Student: A methionine flanked by leucines marks this site on the flagellar protein FlgN from Actinomycetota. The target sequence, possibly one domain of the protein, is: MPQSILQRRLVDVSERLKRLRAELAVTDEQLAFLEDEADDARLRALVAETPLGDVEARDARRHADALTRHRDALTRSVADLVREQDALLDRMSADLSAH

The starting minibinder, 85 residues long, is: SKRLRKAAQIAKQIASHVQNNEYASEESVEFADKAEEYANELEGMLDAGVPLSDDETNAKIDTLLDFIIGLLKILDEAAKIAAHA

The predicted pose of the binder on its target:
Amino acid sequence: MPQSILQRRLVDVSERLKRLRAELAVTDEQLAFLEDEADDARLRALVAETPLGDVEARDARRHADALTRHRDALTRSVADLVREQDALLDRMSADLSAH
Amino acid sequence: SKRLRKAAQIAKQIASHVQNNEYASEESVEFADKAEEYANELEGMLDAGVPLSDDETNAKIDTLLDFIIGLLKILDEAAKIAAHA
Repeated sequence: MPQSILQRRLVDVSERLKRLRAELAVTDEQLAFLEDEADDARLRALVAETPLGDVEARDARRHADALTRHRDALTRSVADLVREQDALLDRMSADLSAH
Repeated sequence: SKRLRKAAQIAKQIASHVQNNEYASEESVEFADKAEEYANELEGMLDAGVPLSDDETNAKIDTLLDFIIGLLKILDEAAKIAAHA
């Protein structure tokens, strides 16, 4: 792989990784908020003992769970990019030894 | 971590190529010196067992990659100068 192509790939992977990590950090903050909201709604439902309270608690939990699935997908994408970055670094090291 | 040490070693290797390049400018050699200094500092931290969080490790790797990319650009430009000399 020509050095310029390897350099371009490394830049691309590294920029995507920075972006996804920033999104993951924001998502983690949002999830902490939604988990607090879900717990608050659960406690209100326990006190009120009404069908409306039960619906609100279920909806808040469903919202938090959906964001959890998104966070888990981001985590997997980050792991994939880390592996690609490592592979590019290994290739770069091998190329430098050959020169 | 293993990734951090690897990136530091690569940065030093490329910096050496710039430092030994006949067509590298004084500014380019100074950049390579800074990259080498940073990489040596990181290796020293790792050798001393300084604990680093995942976020700290990733930030330091990002800095090393910025150095690596800059050094590769310097080598590409030096090669173009050499080809036209």

Tutor: That methionine is the target's M92, on a helical surface that the binder meets with helices 1 and 3. All structures and binding outcomes here are computer predictions, not measurements. Each candidate makes substitutions in the parent sequence, the best binder so far, and is compared with it.

Student: Binder D66, on helix 3, forms a salt bridge with target K18. What does D66Q do?

Tutor: It is predicted to be harmless. Glutamine only grazes K18, suggesting that the charge pair contributes little. The parent sequence stays.

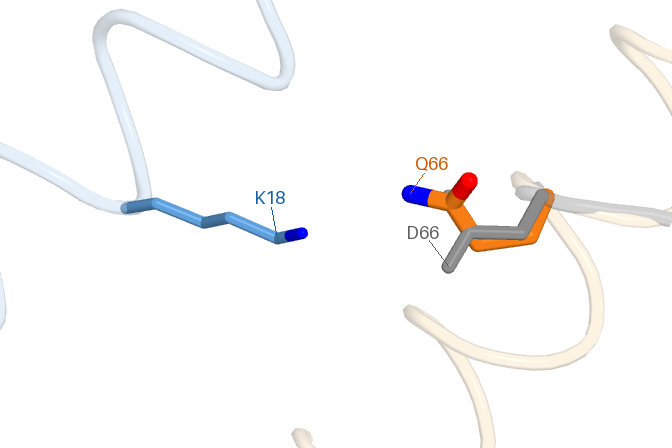
D66Q beside target K18, with the old side chain gray, the new one orange and target residues blue. These views use one predicted model apiece and draw its polar contacts as dashes; the discussion ignores those that don't recur across predictions.

Student: On helix 3, N58 hydrogen-bonds to target R21, L65 rests against target L10, and D76 hydrogen-bonds to target Q3. What about N58L+L65V+D76Y?

Tutor: This candidate comes out level in the prediction and is not kept. Leucine lies against R21 without the hydrogen bond, valine still reaches L10, and tyrosine meets target S4. Gains and losses could be offsetting each other.

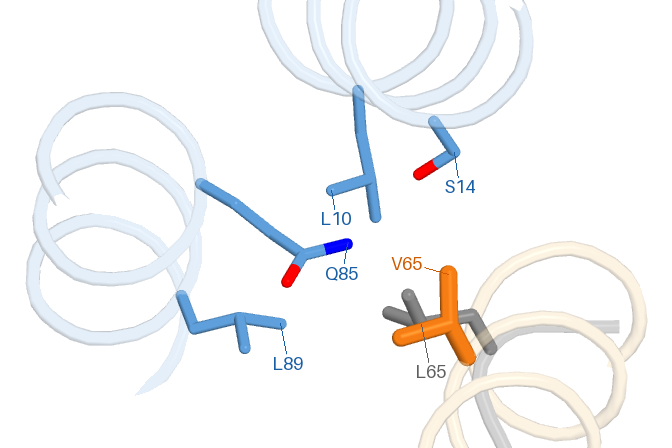
L65V among target L10, S14, Q85 and L89.

Student: Binder D62 leans on target K18. How does D62W fare?

Tutor: It is predicted to bind worse. The model cannot place this binder reliably, so there are no new contacts to read. Perhaps tryptophan is too bulky here.

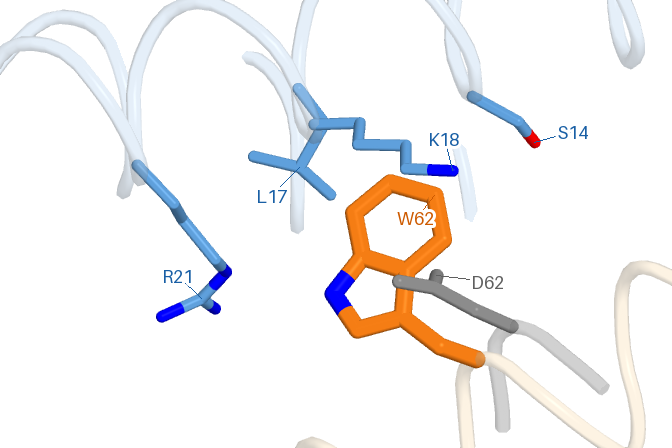
D62W with target S14, L17, K18 and R21.

Student: Helix 1's I10 touches target L89 and S93, helix 2's M45 has no stable target contact, and N58 bonds to target R21. What happens with I10R+M45E+N58D?

Tutor: The candidate is less likely to bind, by the model, and its placement is uncertain. Replacing hydrophobic side chains with charges might disturb the interface or the binder's fold, but no single substitution can be blamed.

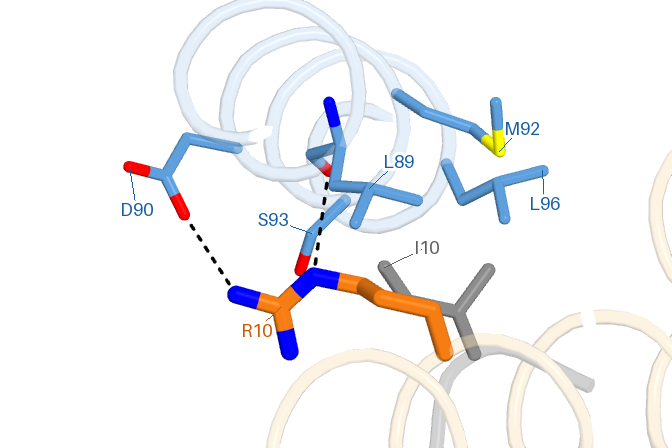
I10R with target L89, D90, M92, S93 and L96.

Student: What if D66G removes the side chain that pairs with target K18 altogether?

Tutor: Predicted binding is about the same, so the parent sequence stands. Glycine makes no lasting contact, and binder D62 also loses touch with K18. Again, that lysine seems a minor partner.

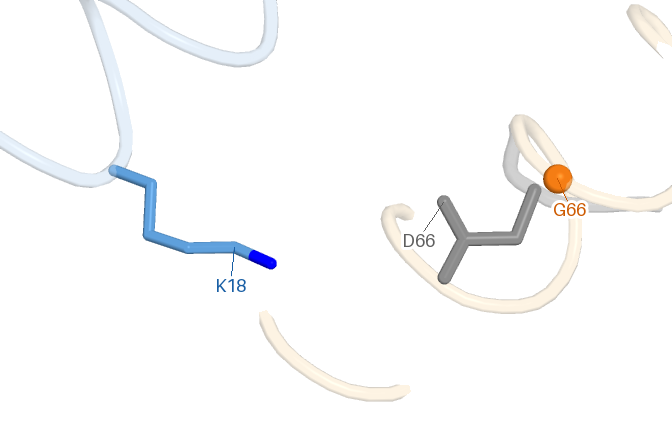
D66G next to target K18.

Student: And D62E, which lengthens the acid lying against target K18?

Tutor: It comes out even in the prediction and is not carried forward. Glutamate keeps both the negative charge and the K18 contact, which may be why it is tolerated where tryptophan is not.

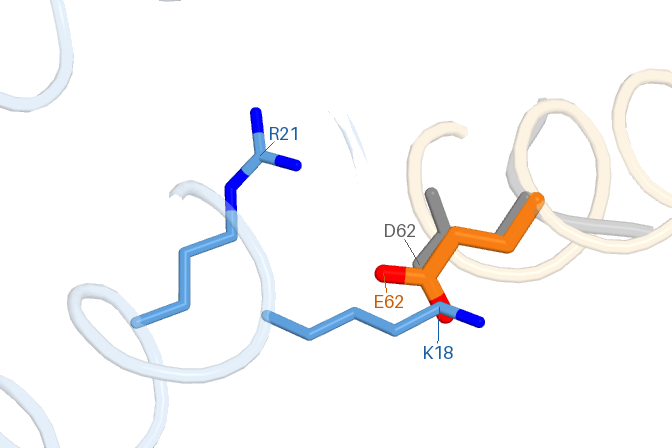
D62E near target K18 and R21.

Student: H17, on helix 1, only brushes target L96. What does H17F change?

Tutor: The candidate is about as likely to bind, by the model, so histidine stays. Phenylalanine does settle against L96, but that closer hydrophobic contact brings no evident advantage.

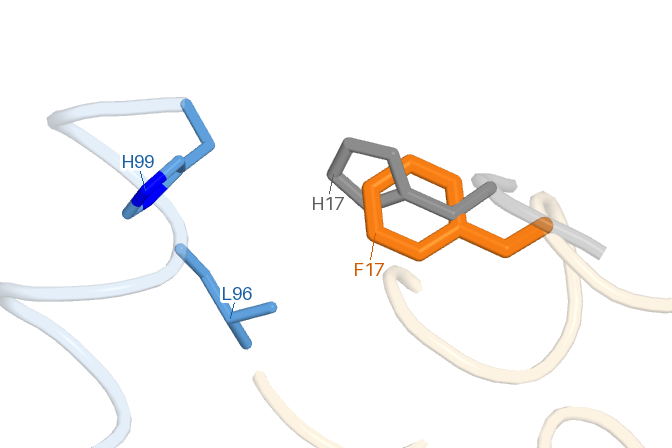
H17F beside target L96 and H99.

Student: Binder Q13 grazes target S93 and L96, L65 touches target L10, and D66 pairs with target K18. How about Q13L+L65N+D66W?

Tutor: It comes out behind in the prediction. Leucine gains contact with L96, tryptophan finds no steady partner, and asparagine leaves L10, only skimming target S14, Q85 and L89. Since position 66 tolerates other changes, lost hydrophobic packing at 65 is a plausible cause, though it is not isolated.

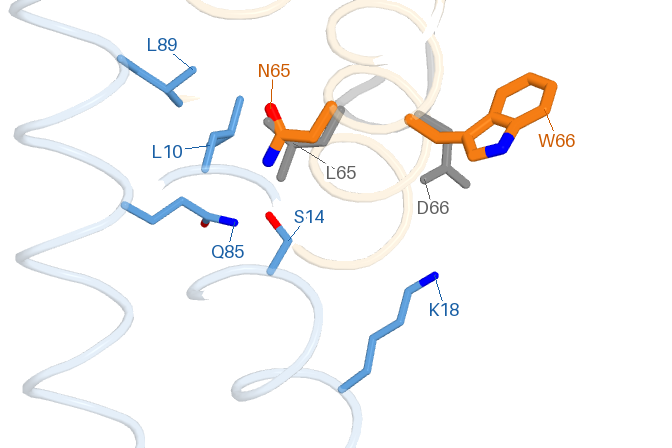
L65N+D66W with target L10, S14, K18, Q85 and L89.

Student: With H17 brushing target L96, N58 bonded to target R21 and I69 against target V11, what comes of H17L+N58K+I69V?

Tutor: The combination is predicted to be harmful. Valine keeps V11, leucine has no stable contact, and lysine puts a positive charge near R21. Among other shifts, binder K73 gains a salt bridge to target E15, while binder I14 loses target L96 and binder R3 loses target V82. Charge repulsion and looser packing may both contribute.

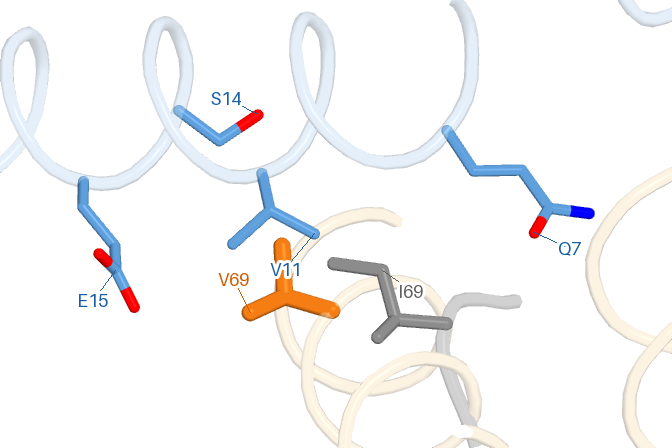
I69V among target Q7, V11, S14 and E15.

Student: Binder D76 hydrogen-bonds to target Q3. What does D76I do?

Tutor: It is predicted to bind better, and this candidate becomes the parent sequence. Isoleucine lies across target Q3, S4 and Q7. Polar residues also have carbon atoms to pack against, and covering them probably outweighs an exposed hydrogen bond.

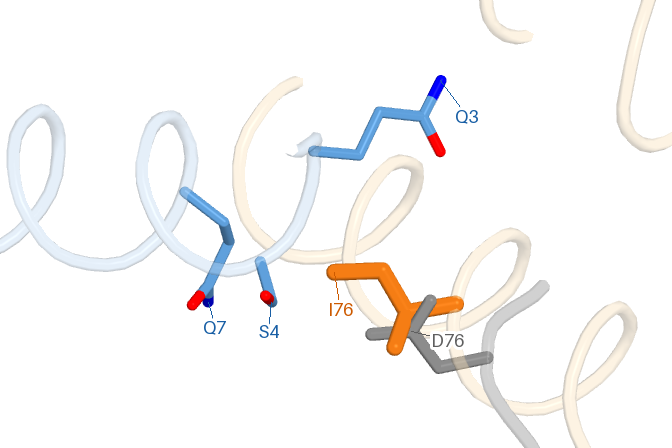
D76I with target Q3, S4 and Q7.

Student: Binder L65 now sits against target L10, Q85 and L89. What about L65R?

Tutor: That candidate is far less likely to bind, by the model, and no dependable arrangement emerges. The likely trouble is a long, charged side chain forced into a largely hydrophobic spot.

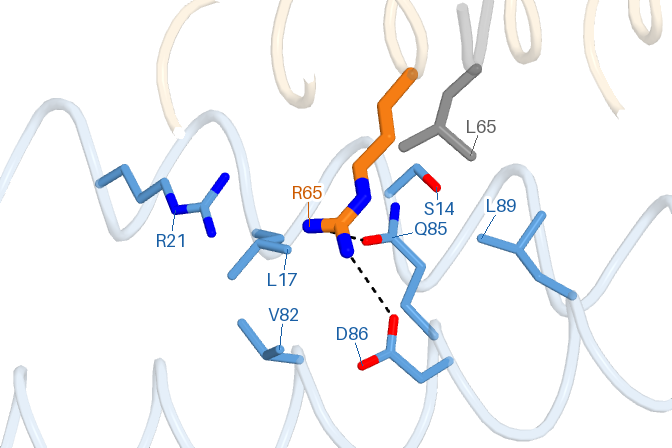
L65R with target S14, L17, R21, V82, Q85, D86 and L89.

Student: Binder M45 makes no lasting contact with the target. Does M45L matter?

Tutor: It is predicted to be harmless, and is not retained. Leucine likewise stays off the target and presumably fills a similar hydrophobic role within the binder.

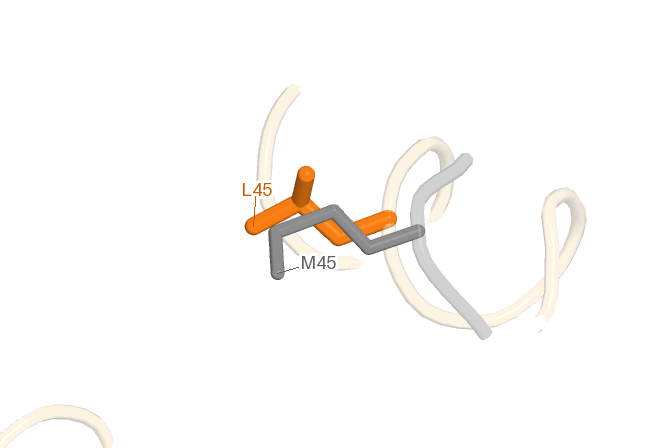
M45L, with no target residue close enough to be drawn.

Student: I14, on helix 1, presses against target M92 and L96. How does I14A fare?

Tutor: It comes out far ahead in the prediction and joins D76I in the parent sequence. Alanine only just reaches those residues, but binder H17 now hydrogen-bonds to the backbone of target L96, and binder L72 meets target L6. A smaller side chain may let the helices seat more closely, and alanine also favors helix formation.

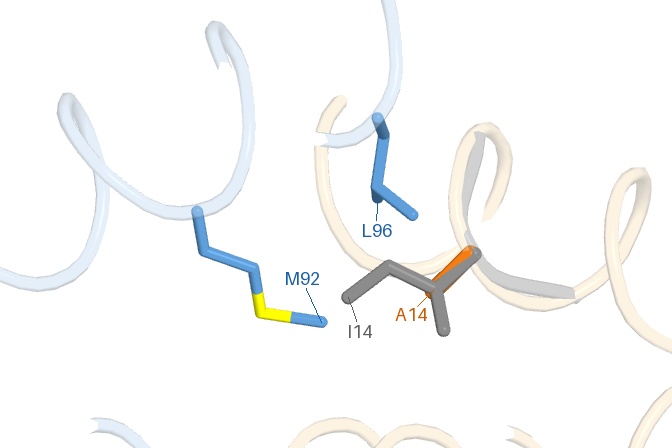
I14A facing target M92 and L96.

Student: In this parent sequence, L65 contacts target Q85 and L89. What does L65V do alone?

Tutor: Predicted binding hardly changes, so the substitution is not adopted here. Valine makes only glancing contact with target S14, Q85 and L89. Staying hydrophobic seems to matter more than leucine's full reach.

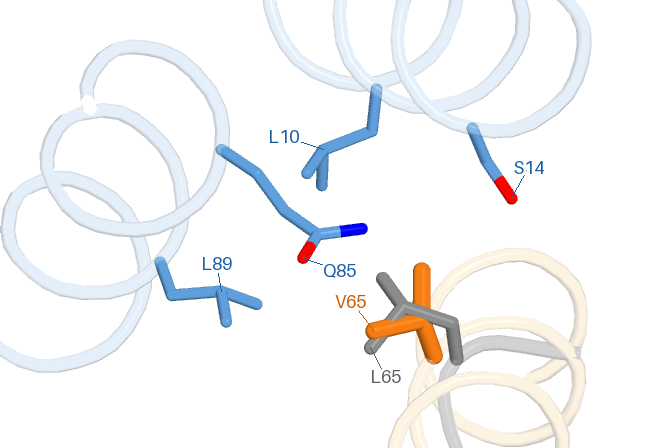
L65V beside target L10, S14, Q85 and L89.

Student: Binder R3 forms a salt bridge with target D86, hydrogen-bonds to target Q85 and touches target V82, while lying near the target's positive R21. What happens with R3A?

Tutor: It is predicted to bind far worse. Alanine holds none of those contacts, although binder K6 picks up a salt bridge to D86. Arginine's combination of charge, hydrogen bonding and packing apparently outweighs any repulsion from R21.

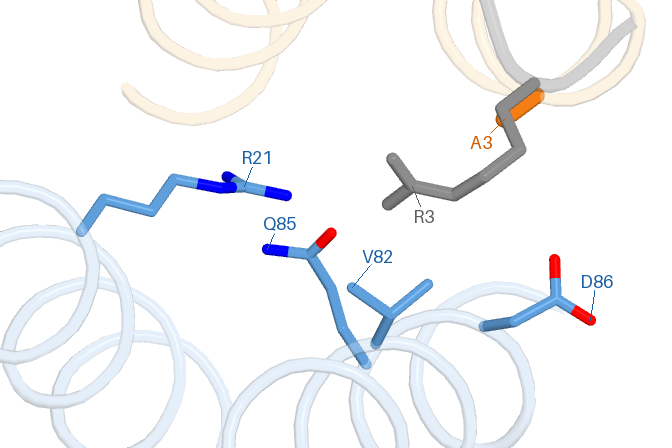
R3A with target R21, V82, Q85 and D86.

Student: Binder A7 has no steady partner, I10 touches target L89 and S93, and L65 touches target Q85 and L89. What about A7V+I10Q+L65V?

Tutor: Together they are predicted to be helpful, and all are kept. Binder V7 rests on target L89, and V65 on target L10. Binder Q10 lies against L89 and hydrogen-bonds to its backbone and to target D90 and S93. Since L65V alone is neutral, the helix 1 changes probably contribute, but their shares cannot be separated.

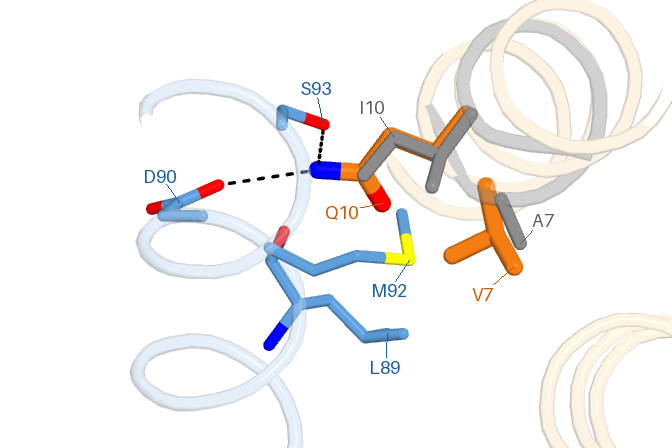
A7V+I10Q with target L89, D90, M92 and S93.

Student: Which candidate is best overall?

Tutor: The one carrying A7V+I10Q+I14A+L65V+D76I, which is predicted to bind far better than the start: SKRLRKVAQQAKQAASHVQNNEYASEESVEFADKAEEYANELEGMLDAGVPLSDDETNAKIDTLVDFIIGLLKILIEAAKIAAHA

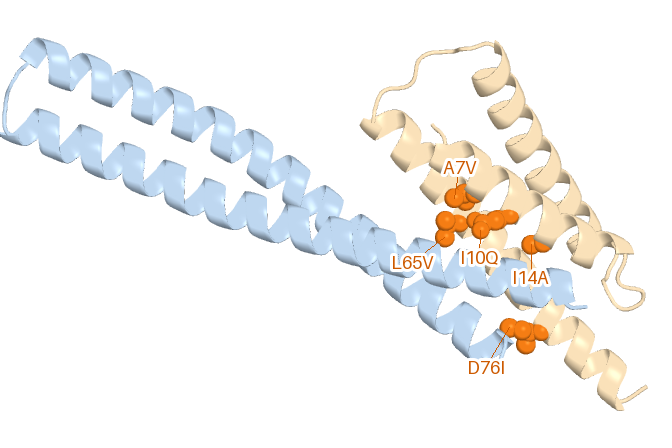
The whole final complex, with the target pale blue, the binder pale orange and side chains that differ from the start as orange spheres.

Student: So what does this target want from a binder?

Tutor: On helix 1, the predictions favor arginine at position 3, engaging target Q85 and D86, and a small alanine at 14, opposite target M92 and L96. Valine at 7 and glutamine at 10 suit the area around target L89, though they are supported only in combination.

On helix 3, they favor isoleucine at 76 against target Q3, S4 and Q7, and leucine or valine at 65. Binder I68, I69 and L72 continue that hydrophobic stripe, although none is varied alone. The salt bridge from 66 appears optional, and 62 accepts either acid.

The predictions argue against trimming position 3 to alanine, putting arginine at 65, or placing tryptophan at 62 or isoleucine at 14. More tentatively, they disfavor asparagine at 65 and a positive charge at 58, beside target R21.